# Designing a minibinder for a yeast COX assembly protein

A phenylalanine in a short loop between helices is the landmark of this site on the COX assembly mitochondrial protein of Saccharomycetales. The starting design, an 82-residue minibinder, lays its first helix past that ring and along the neighbouring target helices, while its third helix meets the ring from another side. All structures and binding outcomes here are computed, and none comes from an experiment.

Target sequence: MAENNESRGKRLPMWVLGPKDDGEARKNLKDYAYSKCHEYVDAMATCSKAHGLAVFPACNEQRSKMVECLLFYQLDTKYLDHERDKVVQKKIQLALDKNKE

Starting binder: GNSDADIALELALKLADIIVDYVIEYADDDDDDDDLSSDDLADKIIAKARSAIKKEGKKNNLPESVVKEIIAHFTSYVRSLQ

Backbone model:
Amino acid sequence: MAENNESRGKRLPMWVLGPKDDGEARKNLKDYAYSKCHEYVDAMATCSKAHGLAVFPACNEQRSKMVECLLFYQLDTKYLDHERDKVVQKKIQLALDKNKE
Amino acid sequence: GNSDADIALELALKLADIIVDYVIEYADDDDDDDDLSSDDLADKIIAKARSAIKKEGKKNNLPESVVKEIIAHFTSYVRSLQ
Repeated sequence: MAENNESRGKRLPMWVLGPKDDGEARKNLKDYAYSKCHEYVDAMATCSKAHGLAVFPACNEQRSKMVECLLFYQLDTKYLDHERDKVVQKKIQLALDKNKE
Repeated sequence: GNSDADIALELALKLADIIVDYVIEYADDDDDDDDLSSDDLADKIIAKARSAIKKEGKKNNLPESVVKEIIAHFTSYVRSLQ
């Protein structure tokens, strides 16, 4: 069962994801979504600067496009599971580093 | 920056996050909610947004009329998404 080919054993048994770990993955995914949707975020920011506090009626289209893009990345479990894996691997590495002490 | 443009952007992004977070929560919810209508979701988004707008308005000393206008416009926007 060859799951990883670069470094055998790097994928140690999964630590149980706690609520904080899942929250971290969700936060990381939000950051990723904003990075991928930067054009829509920039368009929203430009519209906000042009309209000030009138932004809420004036920039509805820009808000909708930004929300749609952000939801695309945050509703797809593929991206969430990738971030979950990253959190688990970080916990495994920290545990390994602590055992070297 | 405390300019109107900075306040507007901060609120716009916070309100977008409120929409996104509630939509995600309802899409992931599969065990405790058999009453997920679009009206219920919109109501929850609007209620949370109203609270956030009032809090931000108080923090930035926005006139009550401006706060009410923002709430009304955002409420209409959310209702139009249904």

Each mutant is made from the reference, the best design so far, and compared with it. Replacements are always in the binder.

## Helix 1 along the hydrophobic surface

The first mutant, A8→G with D35→E, leaves predicted affinity about the same, and the reference stays. Binder A8 rests against target G52, L53 and V55, whereas glycine only grazes this loop. Binder H73 also loses target F56, and position 35 has no steady contact with either side chain. The alanine methyl appears dispensable here.

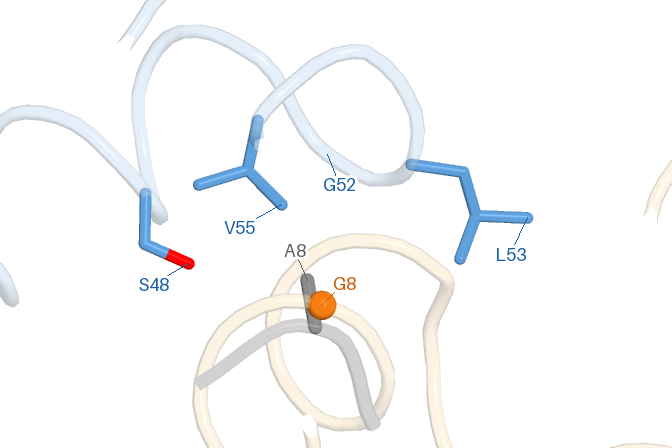
A8→G beside target S48, G52, L53 and V55, with the old side chain gray, the new one orange and target residues blue. Here and below, any dashes link polar atoms that lie close in one sampled model; the text goes by what most predictions agree on, which may be fewer bonds.

Combining D4→E, L15→E and V20→P gives a far poorer predicted binder, with no reliable placement on the target. In the reference, binder D4 touches target L53, binder L15 covers target F56, and binder V20 meets target V67, L70 and L71. A carboxylate is a poor partner for a phenyl face, and proline interrupts a helix's backbone hydrogen bonds. Either could explain the loss.

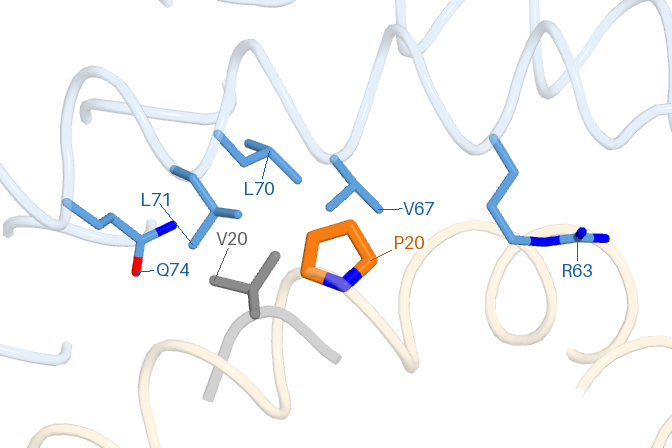
V20→P, laid onto the earlier design's pose, near target R63, V67, L70, L71 and Q74.

## Helix 3 at the target's arginine, and helix 1 at the loop

With F74→E and Y77→F, predicted affinity is higher, and this mutant becomes the reference. Binder F74 only brushes target F56 and R63, but glutamate forms a salt bridge with the arginine. Binder F77 gives up the tyrosine's hydrogen bonds to target S64 while lying against target N60, R63 and S64. Contacts also shift along helix 1, and binder L62 reaches target L53. The new charge pair is a plausible source of the gain, although the replacements arrive together.

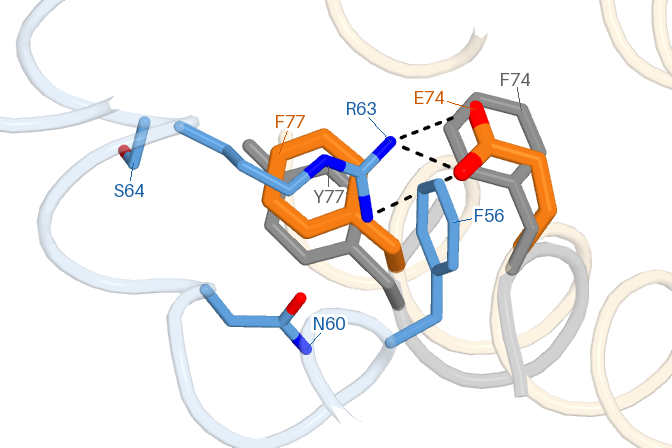
Y77→F and F74→E with target F56, N60, R63 and S64.

Computed binding drops sharply with A8→L and V20→P, so neither is kept. Binder L8 holds target L53 but loses V55, and binder D4, A5 and I7 lose their contacts with target K49 and L53. The larger side chain may be pushing the start of the helix away. Binder P20 still touches target V67, L70 and L71, but it may also distort the helix.

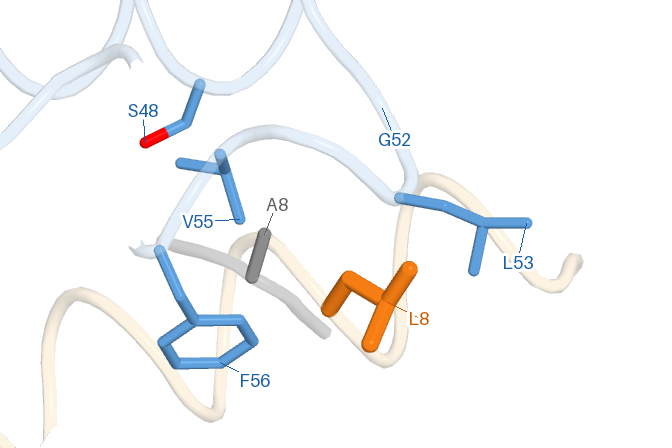
A8→L near target S48, G52, L53, V55 and F56.

D33→P, E69→T and E74→Q together make a better predicted binder, which takes over as the reference. Binder Q74 exchanges the salt bridge for a hydrogen bond to target R63, so a negative charge seems unnecessary there. Binder D17 gains packing against target Y34. Positions 33 and 69 have no steady target contact before or after, and the contacts alone do not explain the improvement.

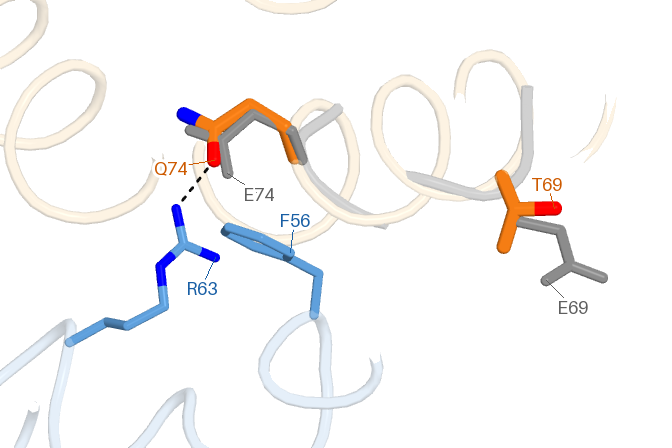
E74→Q and E69→T, shown with target F56 and R63.

The mutant carrying P33→D, T69→E and Q74→F is expected to reduce affinity greatly and is set aside. Phenylalanine cannot reproduce the hydrogen bond and scarcely reaches target R63, while binder A12 loses target F56. This sequence differs from the earlier E74 reference only at position 74, which suggests that a polar partner for the arginine matters and that F77 is not enough by itself.

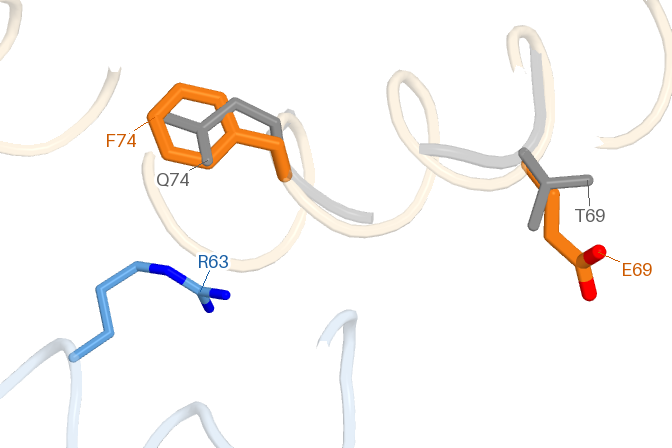
Q74→F and T69→E, shown with target R63.

## Around the target's loop and its flanking helices

Predicted affinity is lower with L9→F, L11→F and L13→Q, and the reference stands. Binder F9 adds target V41 to the leucine's M44 and A45, and binder F11 stays on target F56. Binder Q13, however, leaves target M66 for Y34, and binder A8 and L62 both lose target L53. Giving up these hydrophobic contacts may outweigh the extra reach at position 9.

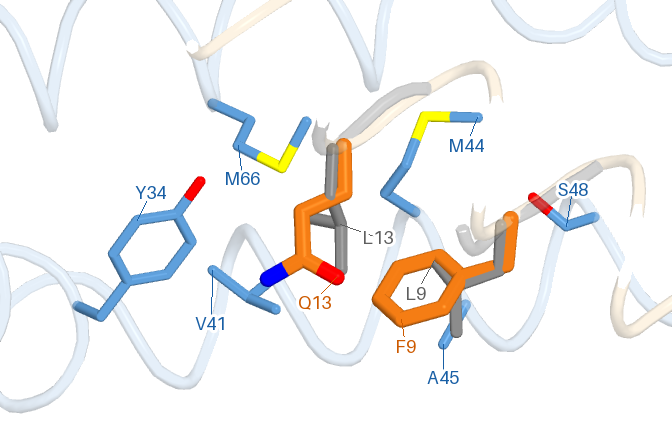
L9→F and L13→Q among target Y34, V41, M44, A45, S48 and M66.

V67→I, H73→R and S76→A produce no clear change in computed binding and are not carried forward. Binder R73 lies on target F56 and P57 as histidine does, probably using the nonpolar part of its side chain. The other two positions stay off the target.

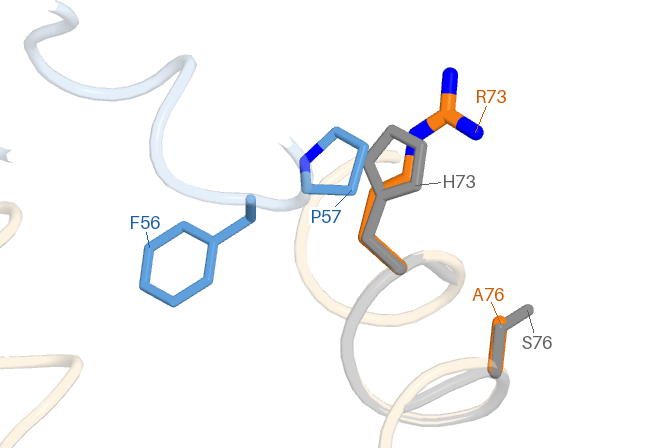
H73→R and S76→A, shown with target F56 and P57.

Pairing A5→Q with L11→F sends computed binding far down, and the pair is dropped. Binder Q5 still touches target K49, but the backbone hydrogen bond from this position to target S48 is gone. Although binder F11 remains on target F56, binder A12 loses that ring, and binder D17 loses its salt bridge to target K30 and its packing on Y34. Such distant losses suggest that the added bulk shifts the whole helix.

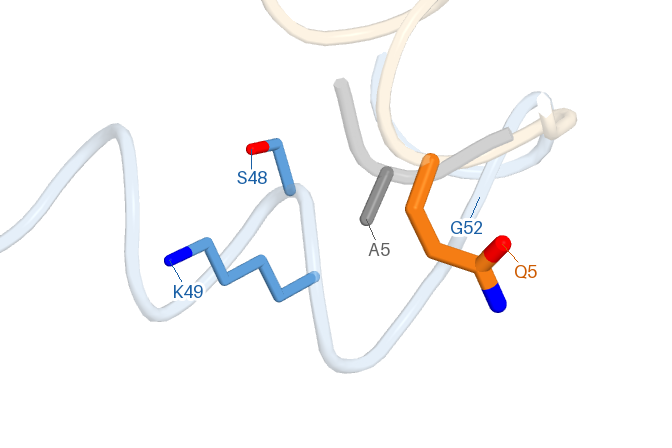
A5→Q beside target S48, K49 and G52.

For I24→V with H73→R, predicted affinity is essentially unchanged, and so is the reference. Binder V24 keeps target Q74 and adds L75. Binder R73 retains target F56 and P57 and now hydrogen-bonds to the F56 backbone. The added contacts bring no evident benefit.

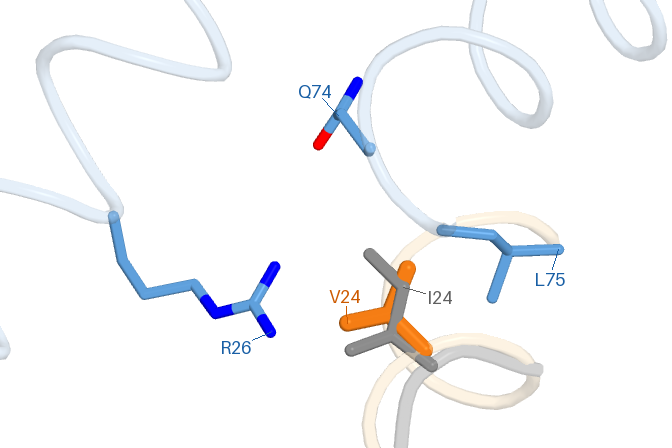
I24→V near target R26, Q74 and L75.

A5→K and L11→K yield a much poorer predicted binder that has no dependable docking position and is not kept. Binder A5 normally sits close to target S48 and K49, where a lysine could be both crowded and repelled. At position 11, a charged side chain replaces the leucine covering target F56, which probably adds to the cost.

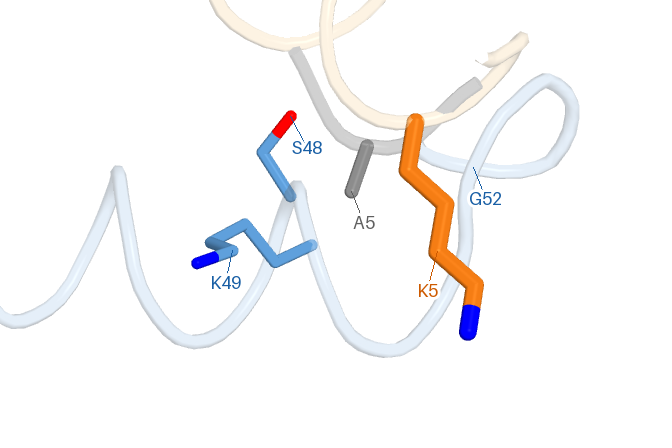
A5→K beside target S48, K49 and G52.

## Across the helical face

Predicted affinity is far lower with A16→R, A27→M and L81→Y, and this mutant too is discarded without a trustworthy bound structure. The original residues make only glancing contact: binder A16 with target M66, V67 and L70, binder A27 with target L75, and binder L81 with target S64. Light contact need not mean spare room. Arginine at 16 would bring bulk and charge to a hydrophobic patch near target R63, though all three replacements are larger and any could interfere.

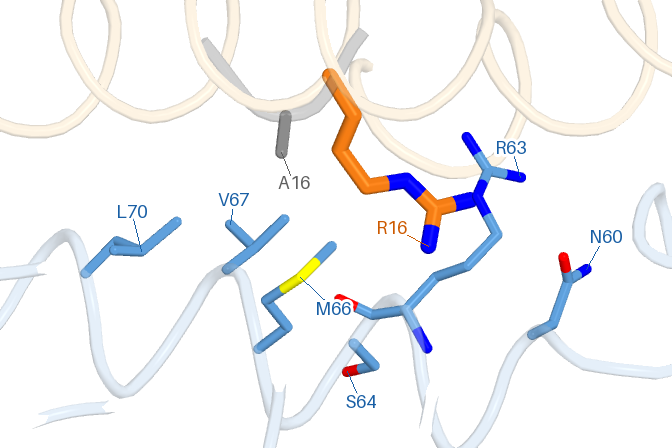
A16→R, laid onto the earlier design's pose, near target N60, R63, S64, M66, V67 and L70.

The combination of L9→F, I24→V and H73→K is about as good a predicted binder as the reference, which remains. Binder F9 again extends to target V41, binder V24 meets target Q74 and L75, and binder K73 stays on target F56 and P57. Since F9 is tolerated here, the earlier loss with it more likely comes from L11→F or L13→Q.

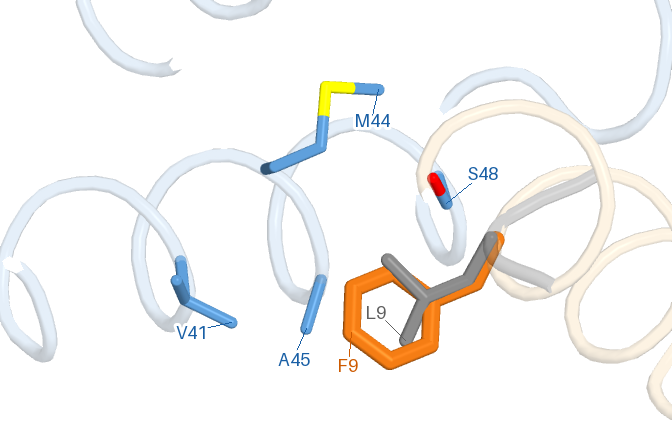
L9→F with target V41, M44, A45 and S48.

L15→W, V20→I and F77→Y are expected to reduce affinity severely and are rejected. Binder W15 leaves target F56 and only skims R63, and binder L11 loses F56 as well. Binder I20 adds target L70, while binder Y77 trades target N60 for V67. Binder D28 also comes near the like-charged target D22. The tryptophan may be too large for the leucine's place, disturbing the fit around the ring.

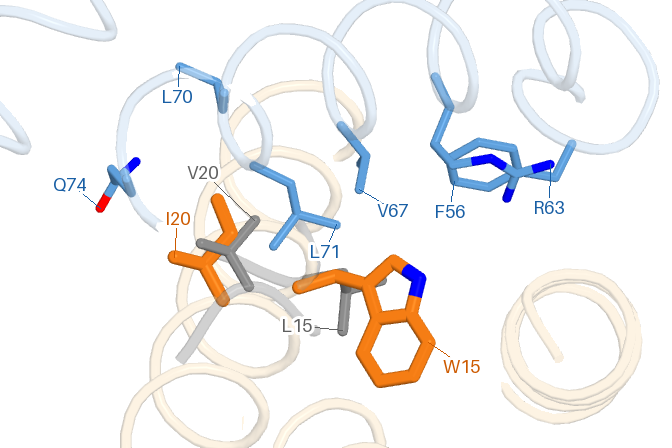
V20→I and L15→W with target F56, R63, V67, L70, L71 and Q74.

Computed binding goes down with L13→M, A16→T and I19→A, leaving the reference in place. Binder M13 keeps target M66 and adds Y34, and binder T16 settles against M66. Binder A19, though, no longer reaches target V67, and binder A5 and I7 lose target K49 and L53. The missing isoleucine packing is one likely cost.

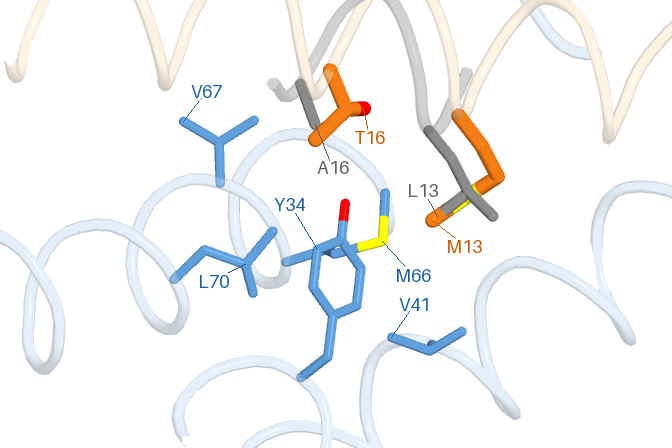
L13→M and A16→T among target Y34, V41, M66, V67 and L70.

With A8→I, L11→A and L15→F, predicted affinity falls steeply, no credible complex forms, and the reference is retained. A branched side chain replaces the alanine against target L53 and V55, while the leucines on target F56 are respectively shortened and enlarged. All three remain hydrophobic, which suggests that shape matters here as well as chemistry.

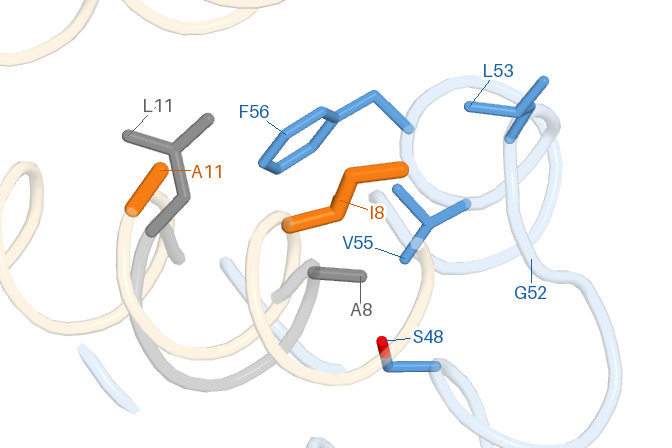
A8→I and L11→A near target S48, G52, L53, V55 and F56.

A8→T, I24→N and F77→K make a far poorer predicted binder, whose position on the target is uncertain. Threonine may crowd the loop at target L53 and V55, asparagine removes nonpolar packing on target Q74, and lysine puts a positive charge where binder F77 lies against target R63. Their separate effects cannot be resolved.

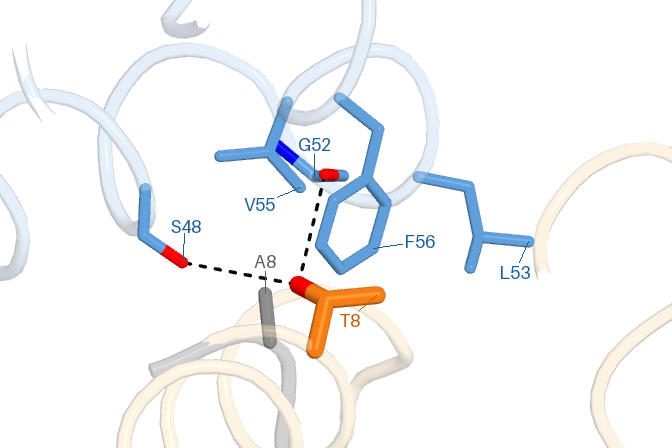
A8→T near target S48, G52, L53, V55 and F56.

## What the site favors

The best design overall is the reference established by D33→P, E69→T and E74→Q. It differs from the start by D33→P, E69→T, F74→Q and Y77→F, has much higher predicted affinity, and forms a confidently modelled interface.

Final binder: GNSDADIALELALKLADIIVDYVIEYADDDDDPDDLSSDDLADKIIAKARSAIKKEGKKNNLPESVVKTIIAHQTSFVRSLQ

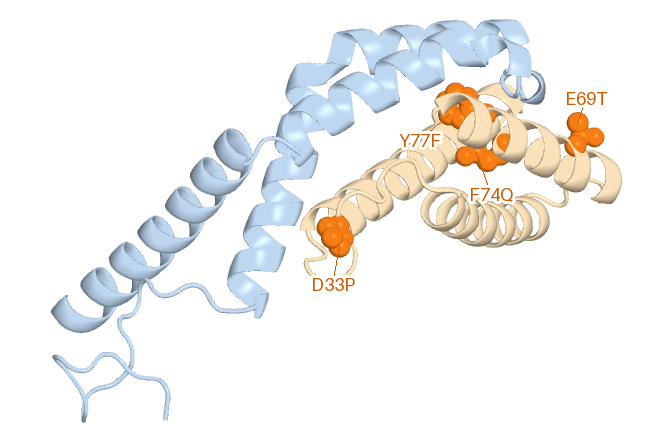
The final complex, with the target pale blue, the binder pale orange and the side chains that differ from the start as orange spheres.

The predictions favor a close hydrophobic fit around target F56, supplied by binder L11, A12, L15 and I70, with histidine, arginine or lysine acceptable at 73. They favor small residues at binder positions 5, 8 and 16, since every mutant that enlarges one does worse, though always alongside other replacements. Binder L13, I19, V20 and V23 provide nonpolar cover for target M66, V67, L71 and L75, while position 9 accepts phenylalanine and position 24 valine without a predicted gain.

At target R63, the favored arrangement is a polar residue at binder 74, glutamine in the best design, with phenylalanine at 77. Binder D17, D21 and D28 pair with target K30 and R26, although none is replaced to test its value. The predictions argue against proline within helix 1, charged or resized side chains at binder 11 and 15, and positive charge at binder 5, 16 or 77, near target K49 and R63.